# Shaping an antibody against a ParB/Sulfiredoxin domain

A glutamate, carrying its negative charge amid prolines and leucines, marks our site on a ParB/Sulfiredoxin domain-containing protein from Pseudomonadota. The binder is an antibody Fv. Every structure and binding outcome here is a computer prediction, not a measurement.

Target: MNSEVHRRPDAACLKVILLPPETLKPTEETVPARLREVSDSLLATGIWHTPILVERSSLVVMDGHHRHAFALAHGFARVPCLLLSYSDVRLESRHKDQLVTPAEVITRGLEGRLYPAKSTRHIAQPWAETTCSYSLEELRMT

Starting antibody: VH: QVQLKESGPGILQPSQTLSLTCSFSGFGEEYSYFKKSWIRQPSGKGLEWLAHIRWKGGKTYNPSLKSRLKISKDTSNNQVFLKITSVDTADTATYYCVQDHVPYWGQGTSVTVSS VL: DIVLTQSPGSLAVSLGQRATISCRASESVDDELIHGLHWYQQKPGQPPKLLIYRDRNLQSGIPDRFSGSGSRTDFTLTINPVEADDVATYYCQQILSPPYTFGAGTKLEIK

The predicted pose of the binder on its target:
Amino acid sequence: MNSEVHRRPDAACLKVILLPPETLKPTEETVPARLREVSDSLLATGIWHTPILVERSSLVVMDGHHRHAFALAHGFARVPCLLLSYSDVRLESRHKDQLVTPAEVITRGLEGRLYPAKSTRHIAQPWAETTCSYSLEELRMT
Amino acid sequence: QVQLKESGPGILQPSQTLSLTCSFSGFGEEYSYFKKSWIRQPSGKGLEWLAHIRWKGGKTYNPSLKSRLKISKDTSNNQVFLKITSVDTADTATYYCVQDHVPYWGQGTSVTVSS
Amino acid sequence: DIVLTQSPGSLAVSLGQRATISCRASESVDDELIHGLHWYQQKPGQPPKLLIYRDRNLQSGIPDRFSGSGSRTDFTLTINPVEADDVATYYCQQILSPPYTFGAGTKLEIK
């Protein structure tokens, strides 16, 4: 009997799905210069390769805040997401003076109290490292 | 701190145009991109969703009122507007501005259409 | 339009007892990706306050004596145990497709 059966879901639970960007709840502020860089890169290639990492129950954003802001600002109908639990990521604080726990991240997203930019780092576990290849054209379509 | 504040005429007469303003502040830049909505509630009655506007300007209206509604925005001043033309007493209500992600609700502004 | 029918229109419950409020949709408010039912509490003179989002998830800061259940067309808000602070009107709302309609409300009183 594998006693770590709860450590990860099967591959079917880790498929990239498309969600309206308005359903996602940010947890961290963006950096304007970085948002511009991400936006320019996506517009130049026309292809979205990296799904936004999203907490499955609350729909708070774990990683991909700049891609999320890009999608809202440009009126995209959908964004590629990977729905995860905190067992699928390693959460680190970038600042010793900030409380950074899964519960606090979720609470901030639900209450609209964003962390300052560059406060958190969510590192996907190997089974949650997924890419995709969606054209921006198809992500604009309803 | 996050704030949404509605303002309007308070009282107006039938056939006039109702003009409402929602001012929002205290949001981080990313929250500015979330859609804004108008919802109304007649005194002692239920809630009615009227319209929303997305950051890029996309608009959606309640079909039952679409011919009389106009939603717009001024992003440089962090404002969203609603107009309702040809009002009558059925338009008497509290009007709420809502930012849809949390959601955040304003405190509402009371509008009375008196004949 | 998706019509939401709440029942009962009002109910009176003793302190410490269970209150159950139903919301029935004229068509599914859930699809493969969207769980589309919210529950709100509203007290006089205040805007609505979100209690339950995406059918059954408890909003931050809401006591766990509130719970949501159901799917597709049939939904229930349960308050157990009822406390004096729960005197309010409760609304369901669907957010699957515009117009984003509300139920007519259920007034909860303490008897």

Numbering is sequential along each chain. Antibody residues are marked heavy or light; all others belong to the target.

## Heavy p.Phe34Met

Q: Heavy Phe34 rests against target Glu22, Pro26 and Leu72. Is methionine tolerated without loss of affinity?

A: No, predicted affinity falls sharply, and no reliable pose emerges. A flexible chain probably cannot replace the ring's broad surface.

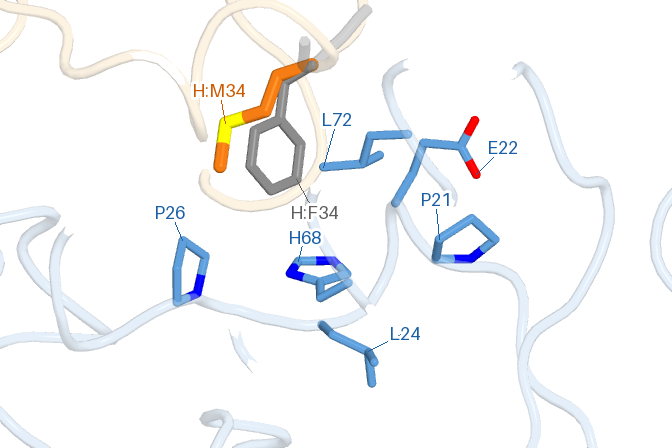
Heavy p.Phe34Met overlaid on the earlier pose, with the old side chain gray, the new orange, and target residues including Glu22, Pro26 and Leu72 blue. Here and below, any dashes link polar atoms that lie close in one sampled model; a bond that most other predictions lack is treated as absent in the text.

## Heavy p.Tyr33Ala and p.His101Asp

Q: Heavy Tyr33 covers target Ala69, Leu72 and Ala73; heavy His101 grazes Lys25. May I ask whether these substitutions loosen the hold?

A: Yes, the modelled hold is far weaker, and the antibody cannot be placed confidently. Uncovering that nonpolar helix face is a likely cause, though the aspartate may contribute.

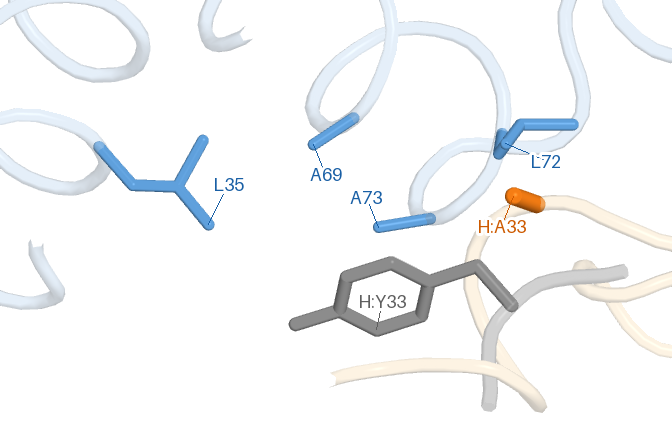
Heavy p.Tyr33Ala overlaid near target Ala69, Leu72 and Ala73.

## Heavy p.Tyr104Lys and light p.Ser60Lys

Q: Heavy Tyr104 hydrogen-bonds to the backbone of target Glu111 and Gly112; light Ser60 touches Leu110 and bonds to Glu111. Is binding better with two lysines, or not?

A: It is predicted to be far worse, with no dependable pose. Disturbing those bonds may outweigh any attraction to Glu111.

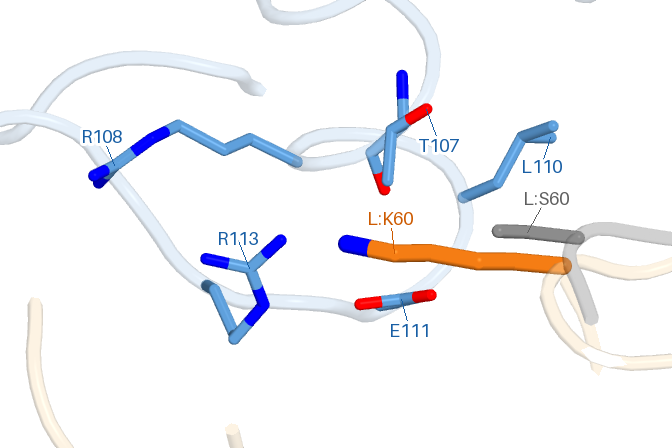
Light p.Ser60Lys overlaid near target Leu110 and Glu111.

## Heavy p.Lys56Ala and light p.Asp31Tyr

Q: Heavy Lys56 meets target His74; light Asp31 has no steady partner. Imagine changing only these two. How would affinity compare?

A: Predicted affinity is higher, making this mutant the running best. Heavy Ala56 still meets His74, light Tyr31 makes no lasting contact, and heavy Arg54 gains a hydrogen bond to Gly75's backbone. Trimming the lysine may make room, but either substitution could be responsible.

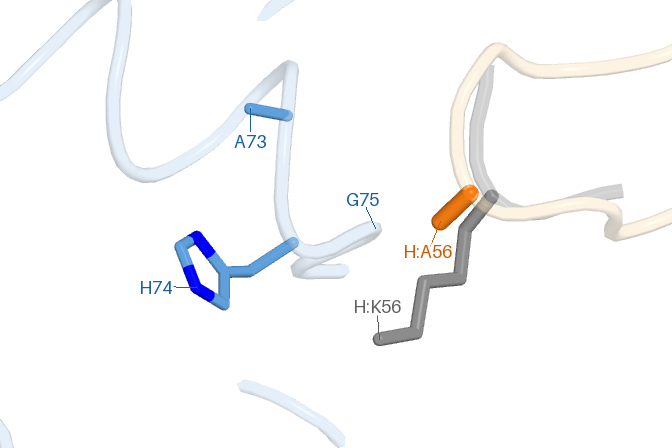
Heavy p.Lys56Ala beside target Ala73, His74 and Gly75.

## Heavy p.Ala56Val and light p.Arg54Leu

Q: Heavy Ala56 touches target His74; light Arg54 contacts Leu59 and hydrogen-bonds to Ser57's backbone. Are valine and leucine tolerated?

A: No, computed affinity drops. Valine adds contact with Gly75, but leucine cannot make the Ser57 bond, and heavy Glu30 trades Pro26, His68 and Ala69 for Glu29 and Leu114. The losses plausibly outweigh the gains.

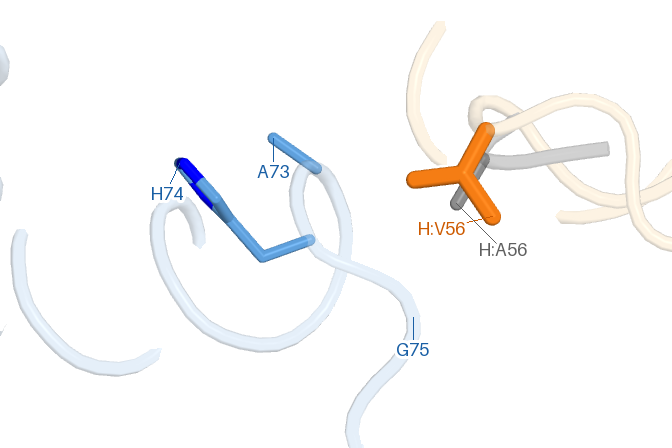
Heavy p.Ala56Val beside target His74 and Gly75.

## Heavy p.Lys35Gly

Q: Heavy Lys35 only brushes target Glu22. Does removing its side chain reduce the hold?

A: No, the predicted hold is about the same, and the running best keeps lysine. Glycine has no steady contact, while heavy Glu30's bond to His68 and heavy Ala56's contact with His74 lapse. The lysine apparently contributes little.

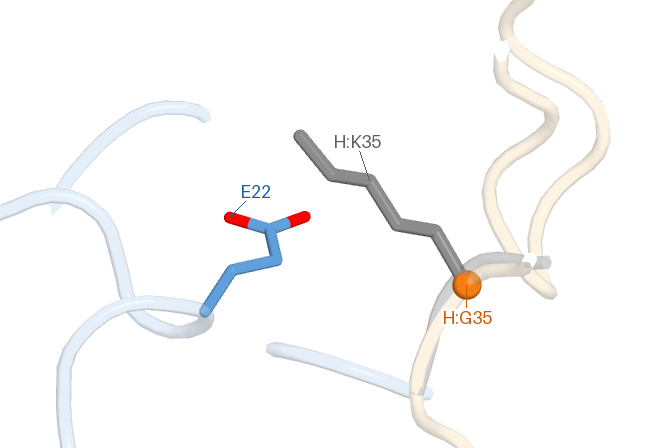
Heavy p.Lys35Gly beside target Glu22.

## Heavy p.Phe27Tyr

Q: Heavy Phe27 makes no consistent target contact. Is binding better with an added hydroxyl, or not?

A: Better, the prediction says, and tyrosine joins the running best. It skims Glu29, Gly112 and Leu114. Heavy Glu30 reaches Leu72, heavy His101 meets Glu22 and heavy Val102 meets Lys25, although heavy Arg54 releases Gly75 and Phe76. The benefit may come from the loops resettling.

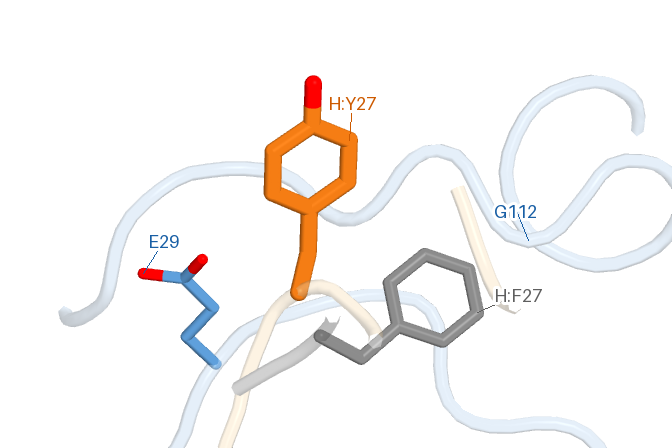
Heavy p.Phe27Tyr beside target Glu29 and Gly112.

## Heavy p.Glu30Pro and p.Lys35Tyr

Q: Heavy Glu30 lies against target Pro26, His68, Ala69 and Leu72, hydrogen-bonding to His68; heavy Lys35 touches Glu22. Picture proline and tyrosine there. How would affinity compare?

A: Modelled affinity is much lower. Tyrosine still touches Glu22, but proline retains only Pro26. Lost helix contact and a constrained backbone are plausible causes, though tyrosine may share the blame.

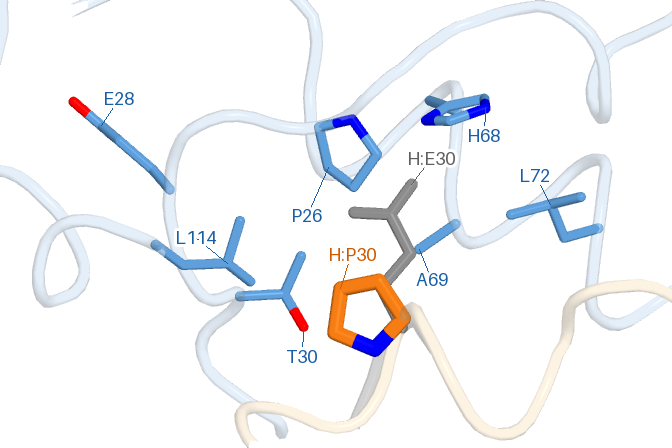
Heavy p.Glu30Pro beside target Pro26, His68, Ala69 and Leu72.

## Heavy p.Ala56Tyr and light p.Ser60Asp

Q: Heavy Ala56 adjoins target His74; light Ser60 touches Leu110 and bonds to Glu111. Does affinity survive these substitutions?

A: No, the predicted loss is large and the pose uncertain. Tyrosine may crowd His74, and aspartate may repel Glu111.

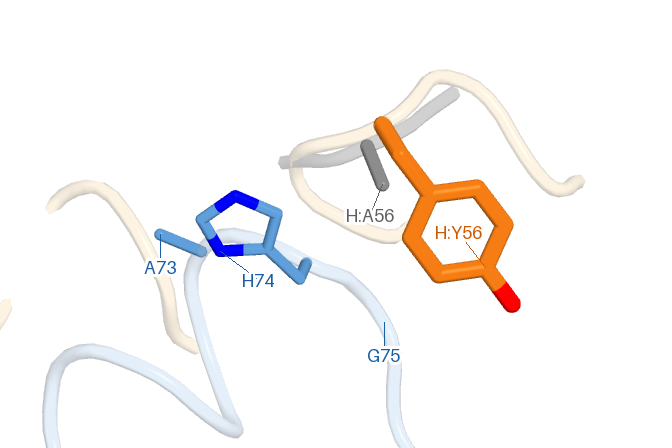
Heavy p.Ala56Tyr overlaid near target His74 and Gly75.

## Heavy p.Glu29Asp and p.Arg54Tyr

Q: Heavy Glu29 grazes target Thr30 and Pro32; heavy Arg54 forms a salt bridge with Glu22. Might I ask whether this pair weakens the hold?

A: Yes, the computed hold weakens greatly, without a convincing pose. Losing the salt bridge is the likelier explanation, though neither substitution is tested alone.

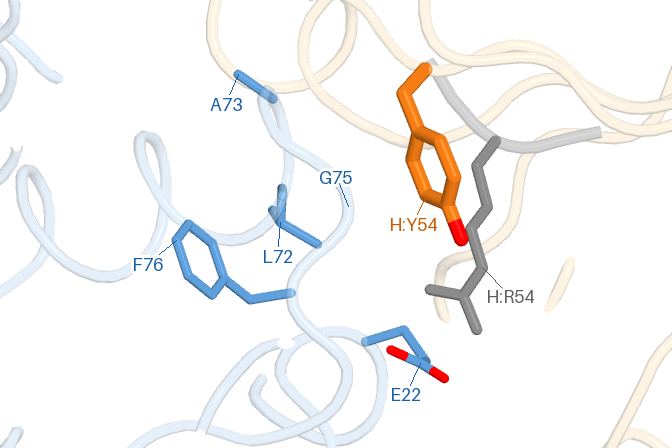
Heavy p.Arg54Tyr with target Glu22, Leu72 and Gly75.

## Heavy p.Gly28Lys and p.Glu29Leu

Q: Heavy Gly28 brushes target Glu29, while heavy Glu29 skims target Thr30 and Pro32. Is binding better after both substitutions, or not?

A: It is predicted to be much worse, with no trustworthy placement. Such faint original contacts do not explain the loss; the loop's shape may change.

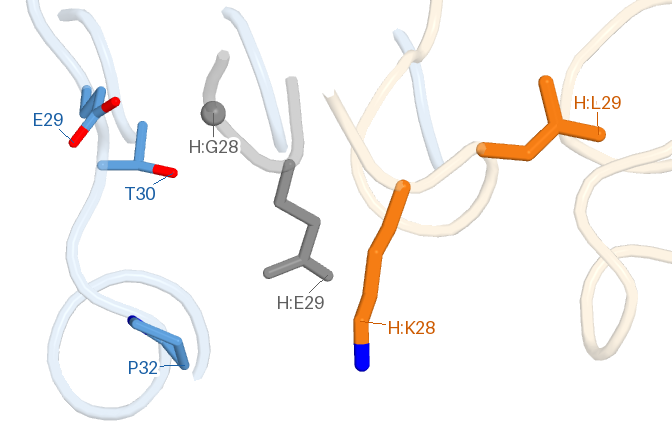
Heavy p.Gly28Lys and p.Glu29Leu overlaid near target Glu29, Thr30 and Pro32.

## Heavy p.Glu30Ile and p.Val102Ile

Q: Heavy Glu30 bonds to target His68 amid Pro26, Ala69 and Leu72; heavy Val102 touches Lys25. Imagine isoleucine at both positions. How would affinity compare?

A: Computed affinity is higher, and both enter the running best. Heavy Ile30 keeps the same neighbours without the hydrogen bond, heavy Ile102 loses steady contact, and heavy Tyr104 regains its bond to Glu111's backbone. A hydrophobic side chain probably suits the largely nonpolar patch around Leu72, but the credit cannot be divided.

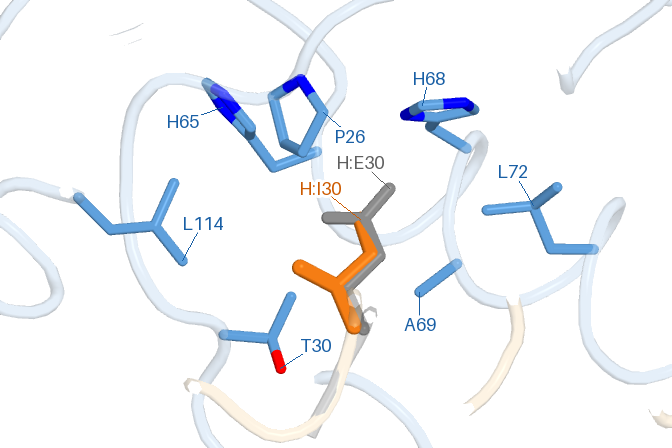
Heavy p.Glu30Ile beside target Pro26, His68, Ala69 and Leu72.

## Heavy p.His101Trp and light p.Ser60Tyr

Q: Heavy His101 grazes target Glu22 and Lys25; light Ser60 touches Leu110 and bonds to Glu111. Are two large aromatics tolerated?

A: No, predicted affinity falls steeply. Tryptophan spreads over Glu22, Thr23, Lys25 and Leu59, while tyrosine adds Thr107 but forfeits the Glu111 bond. The extra contact may come with crowding or buried charges.

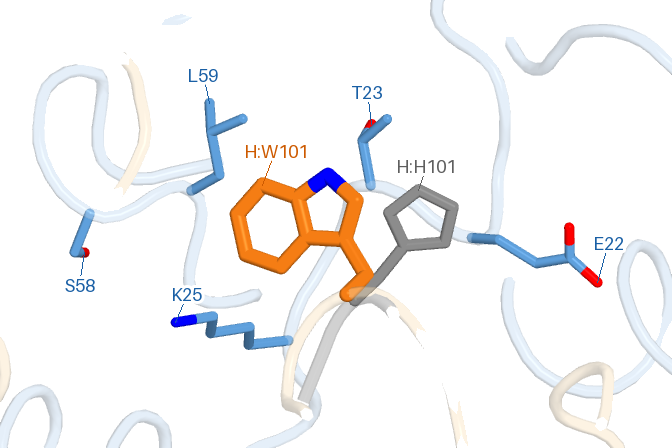
Heavy p.His101Trp beside target Glu22, Thr23, Lys25 and Leu59.

## Heavy p.Gly28Ser and light p.Ile34Leu

Q: Heavy Gly28 skims target Glu29 and Leu114; light Ile34 rests on Pro20. Do these substitutions reduce the hold?

A: No, the modelled hold is essentially unaffected, and the running best stands. Serine hydrogen-bonds to target Glu29 and settles against Leu114, while leucine adds Leu19. These contacts apparently bring little net benefit.

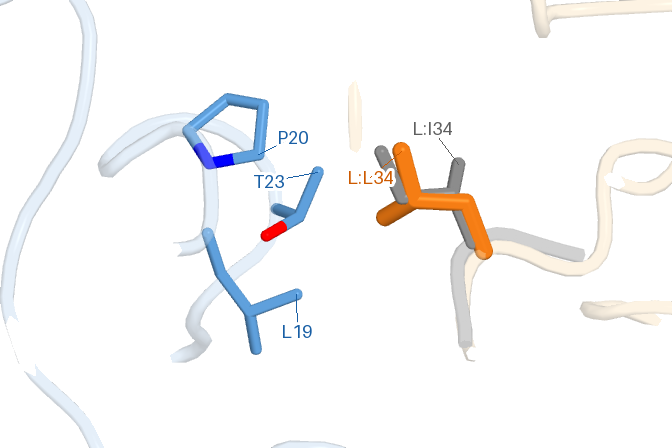
Light p.Ile34Leu beside target Leu19 and Pro20.

## Heavy p.Pro103Tyr and light p.Ser60His

Q: Heavy Pro103 lacks a steady partner; light Ser60 engages target Leu110 and Glu111. Does this mutant bind better, or not?

A: Its predicted binding is far worse. Tyrosine just reaches Lys25, and histidine keeps the Glu111 bond while adding Thr107. The contacts do not explain the drop; proline may support the loop, or histidine may be too bulky.

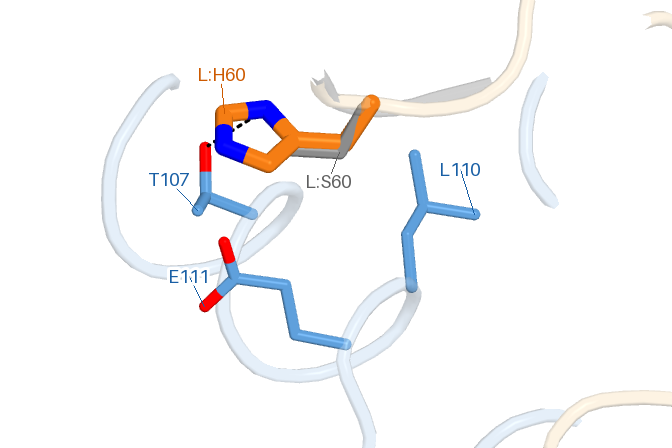
Light p.Ser60His beside target Thr107, Leu110 and Glu111.

## Heavy p.Lys35Arg and p.Ile102Asp

Q: Heavy Lys35 touches target Glu22; heavy Ile102 has no regular contact. Suppose only these change. How would affinity compare?

A: Expected affinity is far lower. Arginine keeps Glu22 and aspartate meets Lys25, but heavy Tyr104 loses its Glu111 bond. Although the charges look complementary, the pair may unsettle the loop carrying that tyrosine.

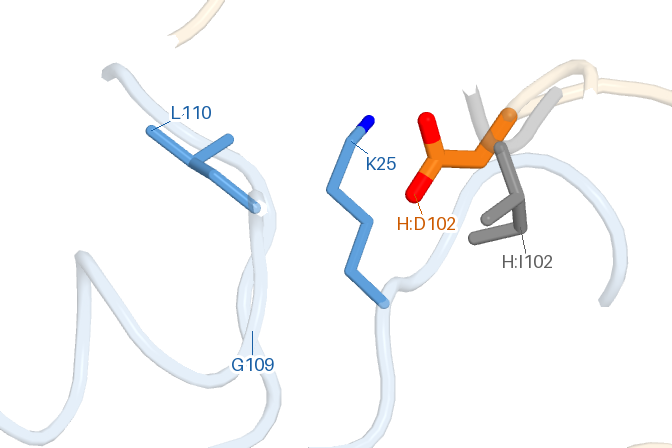
Heavy p.Ile102Asp beside target Lys25 and Leu110.

## Heavy p.Ile30Val and light p.Ser60Ala

Q: Heavy Ile30 contacts target Pro26, His68, Ala69 and Leu72; light Ser60 touches Leu110 and bonds to Glu111. Is trimming both tolerated?

A: Yes, predicted affinity is roughly unchanged, though neither substitution is kept. Valine retains Pro26 and Ala69, and alanine touches Leu110 and Glu111 without the bond. Small size may matter more than the hydroxyl at light position 60.

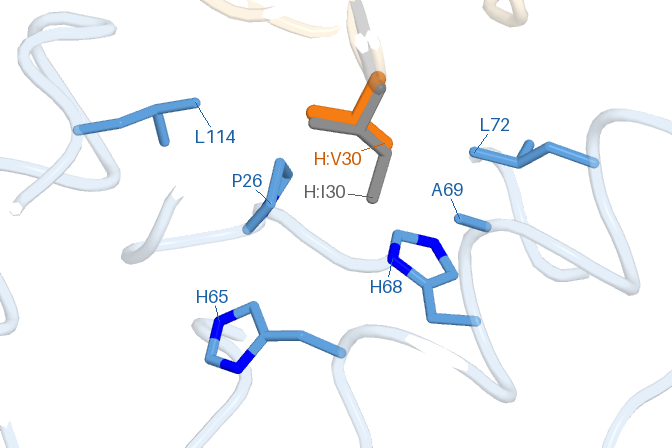
Heavy p.Ile30Val beside target Pro26, His68, Ala69 and Leu72.

## The overall best

The best design combines heavy p.Phe27Tyr, p.Glu30Ile, p.Lys56Ala and p.Val102Ile with light p.Asp31Tyr. It has a confidently modelled interface and is predicted to bind far better than the starting antibody.

Final antibody: VH: QVQLKESGPGILQPSQTLSLTCSFSGYGEIYSYFKKSWIRQPSGKGLEWLAHIRWAGGKTYNPSLKSRLKISKDTSNNQVFLKITSVDTADTATYYCVQDHIPYWGQGTSVTVSS VL: DIVLTQSPGSLAVSLGQRATISCRASESVDYELIHGLHWYQQKPGQPPKLLIYRDRNLQSGIPDRFSGSGSRTDFTLTINPVEADDVATYYCQQILSPPYTFGAGTKLEIK

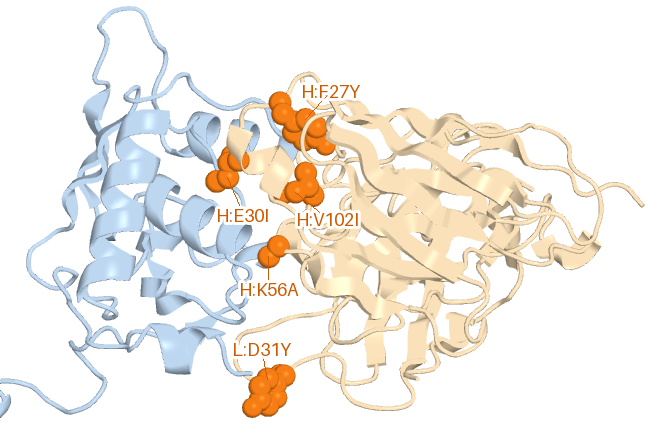
The final complex, with the target pale blue, the antibody pale orange and substituted side chains as orange spheres.

## What this target wants

The predictions favor nonpolar cover over target Pro26, Ala69, Leu72 and Ala73: aromatic rings at heavy 33 and 34, and isoleucine or valine at heavy 30. Around this patch they favor tyrosine at heavy 27, heavy Arg54 paired with target Glu22, and hydrogen bonds to the target backbone from heavy Tyr104 and light Arg54. Small residues appear to suit heavy 28, heavy 56 and light 60.

They disfavor methionine at heavy 34 and, less certainly because the evidence comes from paired substitutions, proline at heavy 30, aspartate at heavy 102, large aromatics at heavy 101 or 103, and bulk or charge at light 60. Touching more of the target does not by itself improve predicted binding.